The starting design is a 118-residue nanobody that rests all three of its CDR loops on a SWIM-type domain-containing protein from Clostridium. Every structure and outcome here comes from computational prediction, and none has been confirmed by experiment.

Target sequence: MKYDDFPYYLKYNNEEIQCHVFRWDNTLRAKCKYKNTLVECTCSYRKYLKDMSIIETMIKRHLKTIDEKGEEFYQHYKLKELMEILKS

Starting nanobody: QVQLQESGGGLVQAGGSLRLSCAASGSTFIIYEMGWYRQAPGKEREFVAAIIVDGSTNYADSVKGRFTISRDNAKNTVYLQMNSLKPEDTAVYYCAVRYSVSSERRYWGQGTQVTVSS

Structure prediction before any mutation:
Amino acid sequence: MKYDDFPYYLKYNNEEIQCHVFRWDNTLRAKCKYKNTLVECTCSYRKYLKDMSIIETMIKRHLKTIDEKGEEFYQHYKLKELMEILKS
Amino acid sequence: QVQLQESGGGLVQAGGSLRLSCAASGSTFIIYEMGWYRQAPGKEREFVAAIIVDGSTNYADSVKGRFTISRDNAKNTVYLQMNSLKPEDTAVYYCAVRYSVSSERRYWGQGTQVTVSS
Repeated sequence: MKYDDFPYYLKYNNEEIQCHVFRWDNTLRAKCKYKNTLVECTCSYRKYLKDMSIIETMIKRHLKTIDEKGEEFYQHYKLKELMEILKS
Repeated sequence: QVQLQESGGGLVQAGGSLRLSCAASGSTFIIYEMGWYRQAPGKEREFVAAIIVDGSTNYADSVKGRFTISRDNAKNTVYLQMNSLKPEDTAVYYCAVRYSVSSERRYWGQGTQVTVSS
């Protein structure tokens, strides 16, 4: 199965957020630039076909965190999540 | 890069019919909305019809009952069946697709001329 990688846009608080979506088999990954932060989310493509809002909902949760807590907090939180995974 | 190819335009007498087709290539990603717009000389581009992935349709009032939009998801192709054509339908018809549920950004075709003679 060949993969797709193309520009994908979503609307958040009247702002258009530029993303790139990458699909490999059943994996769908979105990478979005918001302010000075790169936001990434991954989901099942089969789940996306059942509810096409799923990837945008996941991205928007991250964007909301950046708005409420700031970019530095968000980056630190991402690092804490990675460290928790590596401890297992 | 997503690319759109329209076909099926031409010259037709009033009361006649045409079927437009538009195939999207360059990505196998599912398209949320496919649609048609048109632009007559000296006028702004206007909405004609759209169909979303679940089959729901929307039409401009000026074409309701005369035009039918349909799509083939396996072929990433949208069709516009235009019946009971009027000289007022004369325009360049553009295919447009949108991948995002939320964003209004669309990929556009280059257009196909439809001319309806009286």

Numbering runs sequentially along each chain, without an antibody scheme. In CDR1, Thr28 hydrogen-bonds to the target's Asp4 and Arg23, while Phe29 and Ile30 lie against a hydrophobic patch that includes the target's Tyr45, Tyr48 and Leu49. Tyr32, along with Val53 of CDR2, touches the target's Met52 nearby. CDR3 is more polar: Ser100 and Ser102 hydrogen-bond to the target's backbone and its Glu56, and Arg105 forms a salt bridge with its Glu16.

Each trial mutates the best design so far, called the reference, and is compared with it.

Trial 1 is S27G+S100I, which likely loses on binding against the reference, and by a wide margin. The variant has no reliable pose. Ser27 only grazes the target, whereas Ser100 hydrogen-bonds to the target's Glu56 and Tyr9 backbone. Isoleucine has no hydroxyl to offer these partners, making it the likelier cause, though a glycine could also loosen CDR1.

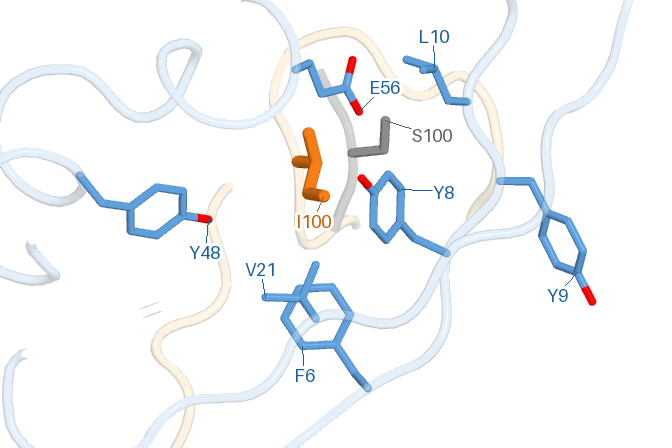
S100I near the target's Tyr8, Tyr9 and Glu56, with the old side chain gray, the new one orange and target residues blue. Here and below, any dashes link polar atoms that lie close in one sampled model; the text counts only contacts that most of the models share.

Under I30P+V53L, in trial 2, the predicted affinity moves upward. Ile30 had a backbone hydrogen bond to the target's Tyr45 and packed on its Tyr48, Leu49 and Met52; Pro30 simply rests on Tyr45 and Leu49. Leu53 touches the target's Met52, as valine did. Elsewhere, the binder's Val2 and Ser27 reach the target's Phe6, and Ser102 adds a backbone hydrogen bond to its Glu56, although Thr28 lets go of Arg23 and Phe29 of Tyr45. Proline may steady the loop, but neither mutation is tested alone. Both are carried forward.

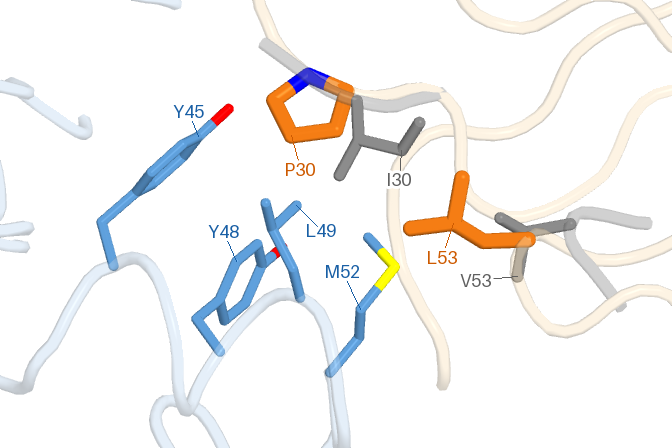
I30P+V53L beside the target's Tyr45, Tyr48, Leu49 and Met52.

T28Y+S100K, trial 3, may render the binder far less potent at binding the target, and the model cannot place it with confidence. In this reference Thr28 lies against the target's Tyr3, where a large ring may not fit. Lysine could in principle pair with the target's Glu56, but it is probably too long to reproduce the close hydrogen bonds of Ser100.

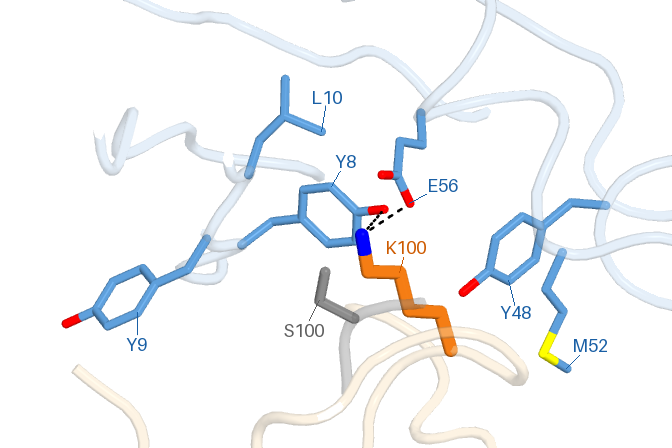
S100K with the target's Tyr8, Tyr9 and Glu56.

Trial 4 brings the mutant Y99F+R105Y, and predicted binding is sharply diminished, with no dependable pose. Tyr99 packs on the target's Phe6, which phenylalanine could plausibly do too. Arg105 lies along the target's Tyr9 and pairs with its Glu16. Tyrosine cannot supply that positive charge, so the salt bridge is the more obvious casualty.

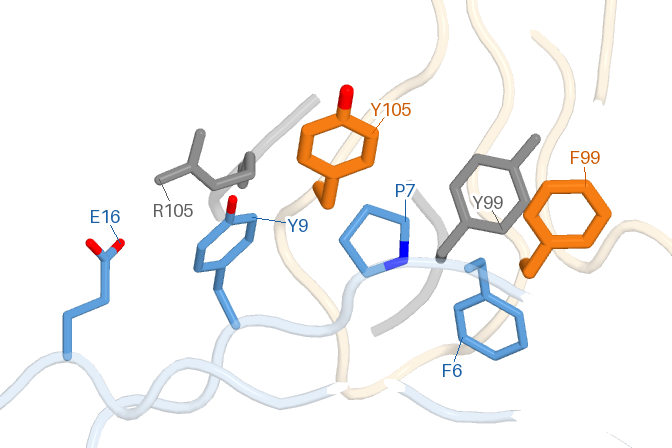
Y99F+R105Y among the target's Phe6, Pro7, Tyr9 and Glu16.

As a result of T28G+F29S+I52T in trial 5, predicted affinity is gained. The pose shifts. Gly28 trades threonine's contact with the target's Tyr3 for a backbone-to-backbone hydrogen bond with its Arg23. Phe29 had been nestled among the target's Tyr3, Phe6, Tyr8, Val21 and Tyr48, while Ser29 touches just Val21. The binder's position 52 makes no lasting contact before or after.

The binder's Val2 and Ser27 also move from the target's Phe6 to Pro7, and Pro30 leaves Leu49 and reaches Arg23. Giving up a well-packed aromatic usually costs binding, but smaller side chains may let CDR1 settle differently here. All three mutations enter the reference, with the credit undivided.

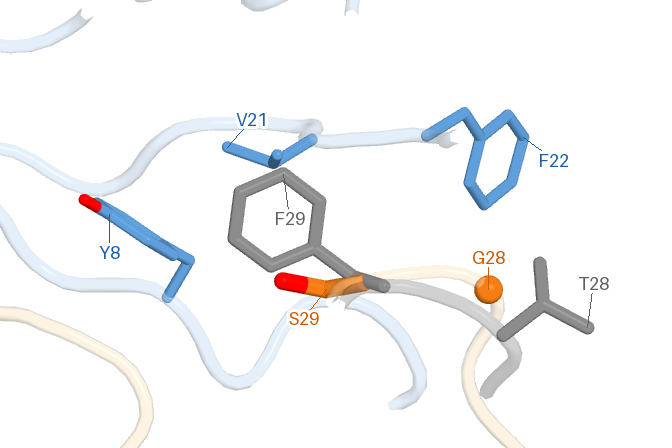
F29S and T28G near the target's Tyr8, Val21 and Phe22, with the old binder laid onto the new pose.

In trial 6, L53G+S102N is predicted to underperform the reference badly, and its placement is uncertain. Leu53 now covers the target's Tyr48, Leu49 and Met52, and glycine has no side chain to do so. Ser102 hydrogen-bonds to the target's Lys11 backbone and Glu56. Asparagine is polar too, but its longer reach may not match that spacing.

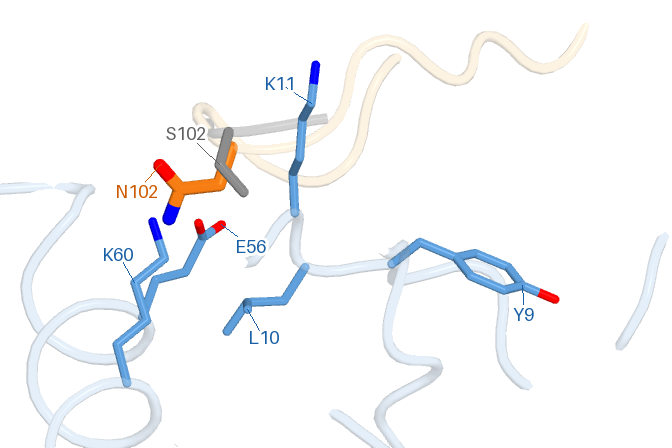
S102N by the target's Lys11, Glu56 and Lys60, with the variant laid onto the reference pose.

Y99M+Y107T, trial 7, likely loses heavily to the reference on binding, and no trustworthy complex emerges. Both binder tyrosines pack on the target's Pro7, with Tyr99 also against Tyr8 and Tyr107 against Tyr3. Tyr107 additionally hydrogen-bonds to the Pro7 backbone. Aromatic faces pack well on proline, and neither methionine nor threonine offers such a surface.

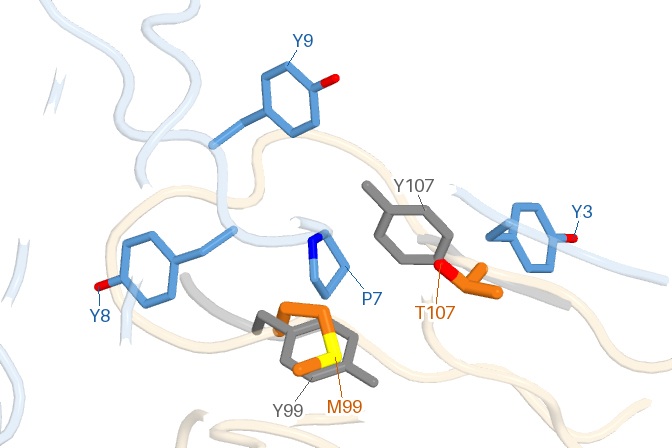
Y107T and Y99M around the target's Tyr3, Pro7 and Tyr8, with the variant overlaid on the reference pose.

Under G28L+S100L+S102Y, in trial 8, the computed affinity moves steeply downward, leaving no credible pose. Gly28 brings its backbone up to the target's Arg23, an approach leucine might obstruct. Meanwhile both serines that bond to the target's Glu56 give way to bulky residues. Crowding at any of these positions could explain the result.

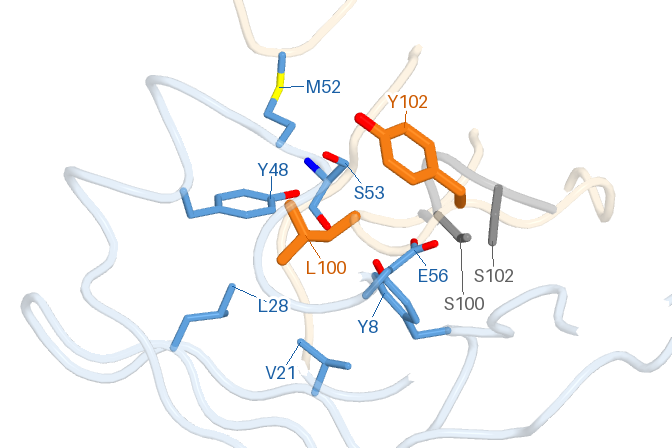
S102Y and S100L with the target's Tyr8, Tyr48, Met52 and Glu56, the variant superposed on the reference pose.

Trial 9, Y32N+Y107S, may leave the binder much less potent than the reference, and the prediction finds no settled arrangement. Tyr32 leans on the target's Met52, a favorable pairing of ring and sulfur-bearing side chain. Serine at 107 keeps a hydroxyl but probably cannot reach the target's Pro7 backbone or cover its Tyr3.

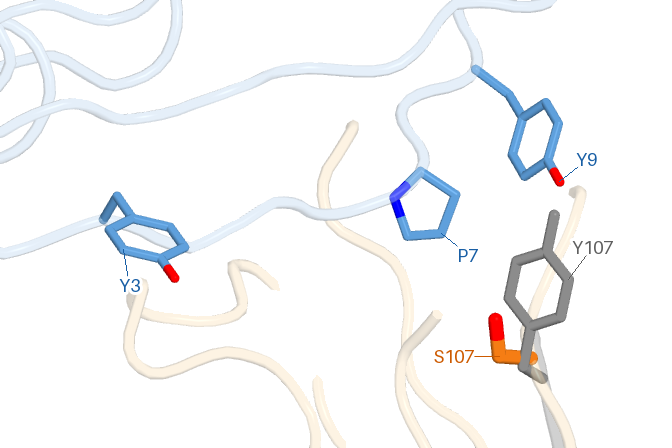
Y107S near the target's Tyr3, Pro7 and Tyr9.

With the mutant G26F+L53E in trial 10, modelled binding is greatly diminished and the pose is unresolved. Gly26 only brushes the target's Asp5, but phenylalanine could distort the start of CDR1. Glutamate puts a charge where Leu53 meets the target's Tyr48, Leu49 and Met52, and burying it against that hydrophobic surface would be costly.

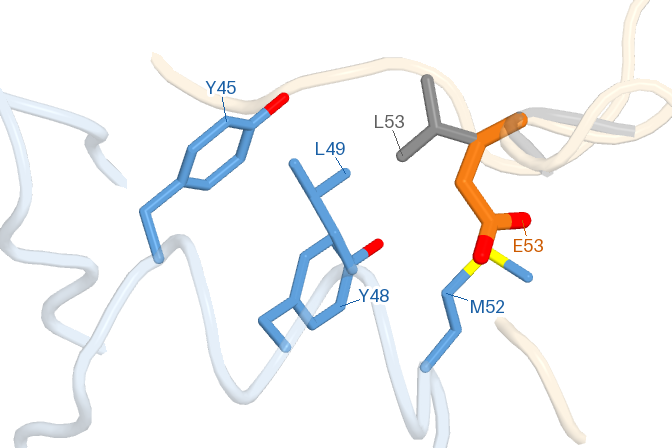
L53E facing the target's Tyr48, Leu49 and Met52, with the variant set on the reference pose.

As a result of S29N+S102T, trial 11, a great deal of predicted affinity is lost, along with any convincing pose. Both mutations look mild. Asparagine enlarges the residue touching the target's Val21, and threonine keeps the hydroxyl that Ser102 offers the target's Lys11 and Glu56 while adding a methyl group. At least one site seems to have little room to spare, though we cannot tell which.

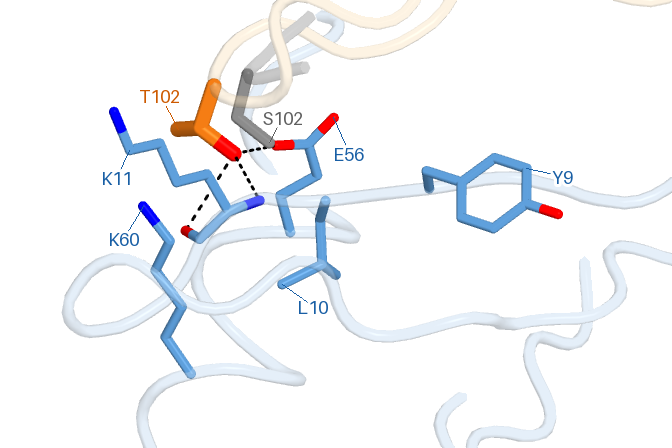
S102T beside the target's Leu10, Lys11 and Glu56.

Assessed in trial 12, Y99S+S102L+R105G falls far short of the reference in predicted binding and cannot be docked reliably. The mutations remove the ring on the target's Pro7 and Tyr8, the hydroxyl between its Lys11 and Glu56, and the charge facing its Glu16. CDR3 is altered along its length, so the trial says little about any single position.

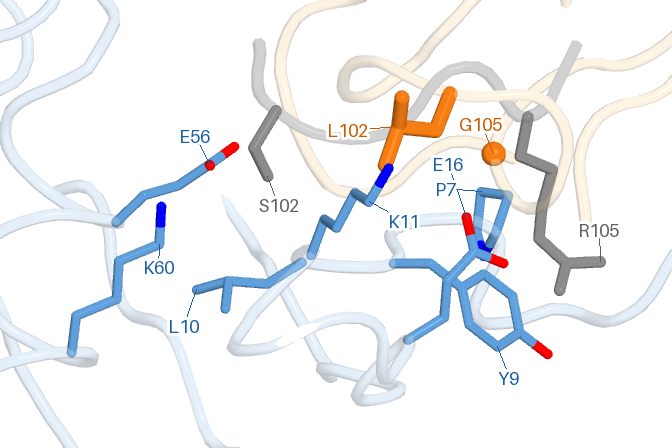
S102L and R105G near the target's Tyr9, Lys11, Glu16 and Glu56, with the variant laid over the reference pose.

Against the reference, S29F+P30L in trial 13 likely loses on binding by a large margin. Here the contacts can be read. The restored Phe29 does not return to its former site, and exchanges serine's contact with the target's Val21 for Met1, Pro7 and Phe22. Leu30 gains a backbone hydrogen bond to the target's Val21 and keeps Leu28 and Tyr48, but gives up proline's contacts with Arg23 and Tyr45. The binder's Val2 and Ser27 come off the target's Pro7, and Val101 off its Ser53. The added bulk apparently makes local contacts at the expense of the wider fit.

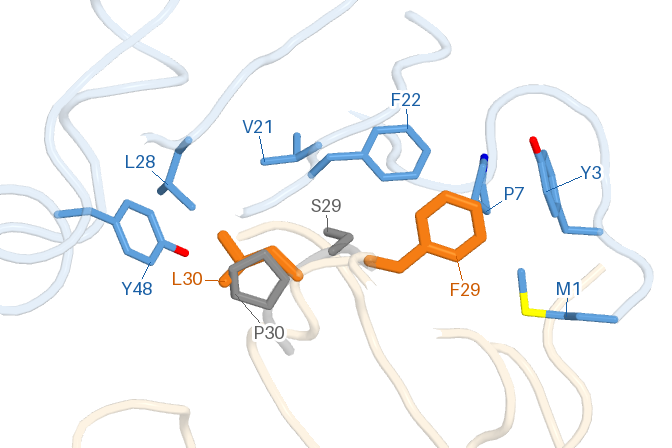
P30L and S29F among the target's Met1, Pro7, Val21, Phe22, Leu28 and Tyr48.

Under Y99L+R105P, trial 14, the expected affinity drops a long way, and no pose is well supported. Leucine keeps position 99 hydrophobic but lacks a flat face for the target's Pro7 and Tyr8. Proline removes the salt bridge to the target's Glu16 and may also bend CDR3 out of shape.

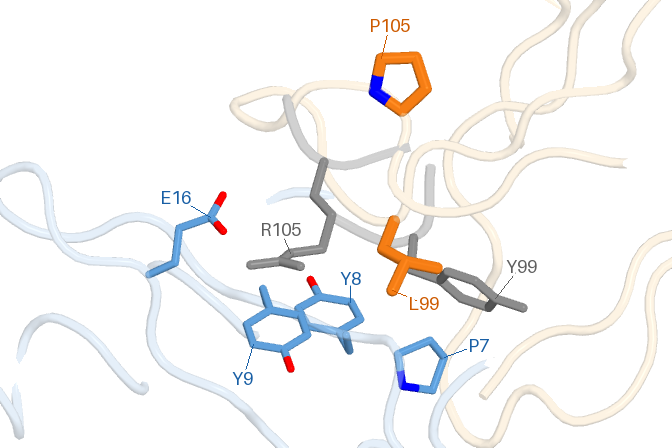
R105P and Y99L by the target's Pro7, Tyr8, Tyr9 and Glu16, with the variant placed on the reference pose.

S29M+L53I, in trial 15, may render the binder far less potent than the reference. Met29 extends beyond the target's Val21 to Phe6, Leu28 and Tyr48, while Ile53 retains only Met52 of leucine's partners. The pose shifts, undoing moves seen in trial 5: the binder's Val2 and Ser27 return from the target's Pro7 to Phe6, and Pro30 from Arg23 to Leu49. This suggests that a large residue at 29 pushes CDR1 toward its earlier seat, though isoleucine may contribute.

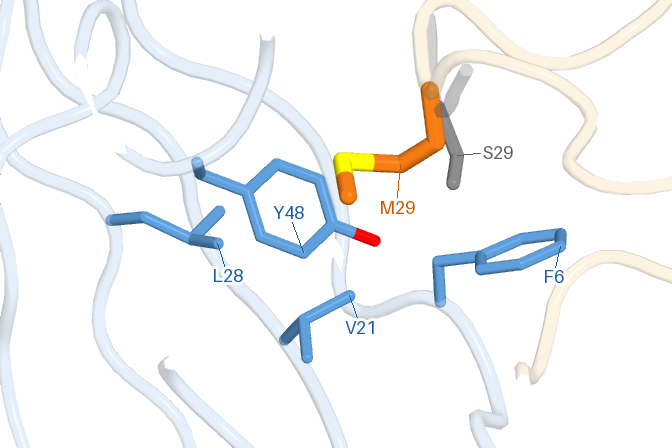
S29M against the target's Phe6, Val21, Leu28 and Tyr48, with the old binder superposed on the new pose.

In trial 16, the mutant S29I+P30I+S100G shows strongly diminished binding in the prediction, with no firm placement. Branched side chains replace the small serine on the target's Val21 and the rigid proline on its Arg23, Leu28, Tyr45 and Tyr48. Isoleucine served at position 30 in the starting design, but with different neighbors. Glycine at 100 cannot crowd anything, yet it removes the hydroxyl facing the target's Tyr9 and Glu56.

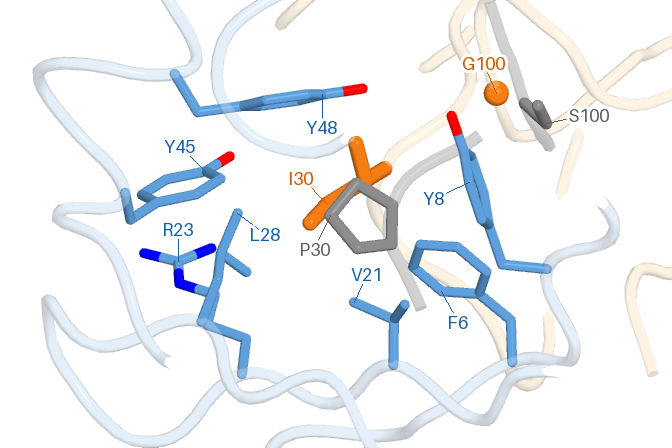
P30I and S100G with the target's Tyr8, Arg23, Leu28, Tyr45 and Tyr48.

As a result of S27I+Y32H+S102P in trial 17, modelled affinity is lost to a large degree, and the complex is poorly defined. Isoleucine adds bulk where Ser27 meets the target's Pro7, and histidine offers the target's Met52 a smaller, more polar ring. Proline at 102 has neither a hydroxyl nor a backbone NH, so it probably cannot keep serine's bonds to the target's Glu56.

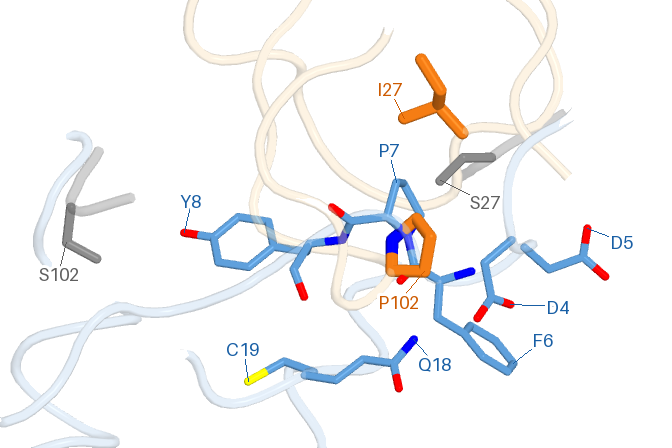
S102P and S27I, with target residues including Asp5, Phe6, Pro7 and Tyr8, and the variant overlaid on the reference pose.

Assessed in trial 18, L53V+D54N is predicted to outperform the reference. Valine, the original residue at 53, keeps leucine's contacts with the target's Tyr48, Leu49 and Met52. Asn54 touches the target's Met52 as aspartate did, and adds a hydrogen bond to its Leu49 backbone. An amide can donate to a backbone carbonyl, which a charged carboxylate cannot, and it sheds a charge beside a hydrophobic patch. That is a plausible explanation, although D54N is not tested alone. Both mutations are kept.

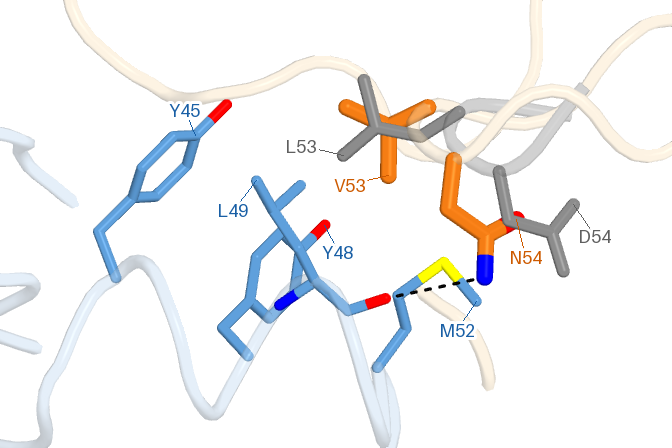
L53V+D54N beside the target's Tyr45, Tyr48, Leu49 and Met52.

This design is the best overall, with a confidently modelled interface and predicted binding far better than at the start. Its net changes are T28G+F29S+I30P+I52T+D54N.

Final nanobody: QVQLQESGGGLVQAGGSLRLSCAASGSGSPIYEMGWYRQAPGKEREFVAAITVNGSTNYADSVKGRFTISRDNAKNTVYLQMNSLKPEDTAVYYCAVRYSVSSERRYWGQGTQVTVSS

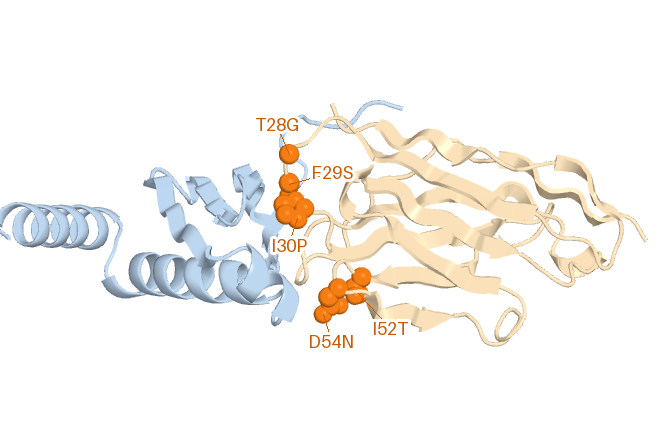
The whole final complex, with the target pale blue, the binder pale orange and the side chains that differ from the start as orange spheres.

For this target, the predictions favor a compact CDR1: glycine at 28 to meet the target's Arg23 backbone, serine at 29 against its Val21, and proline at 30 on its Leu28, Tyr45 and Tyr48. Around the target's Leu49 and Met52, they favor tyrosine at 32, valine or leucine at 53, and a neutral hydrogen-bond donor, asparagine, at 54.

In CDR3, they favor keeping the original chemistry. Tyr99 and Tyr107 cover the target's Pro7, Ser100 and Ser102 bond to its Tyr9 and Lys11 backbone, Val101 and Ser102 hold its Glu56, and Arg105 pairs with its Glu16. Every variant that changes position 99, 100, 102, 105 or 107 fares far worse in prediction, though always with other mutations present, so the evidence is stronger for the set than for any one member.

The changes to avoid, by the same predictions, are added bulk at positions 28 to 30 once the loop is compact, glycine or a negative charge at 53, and loss of the CDR3 rings, small hydroxyls or positive charge.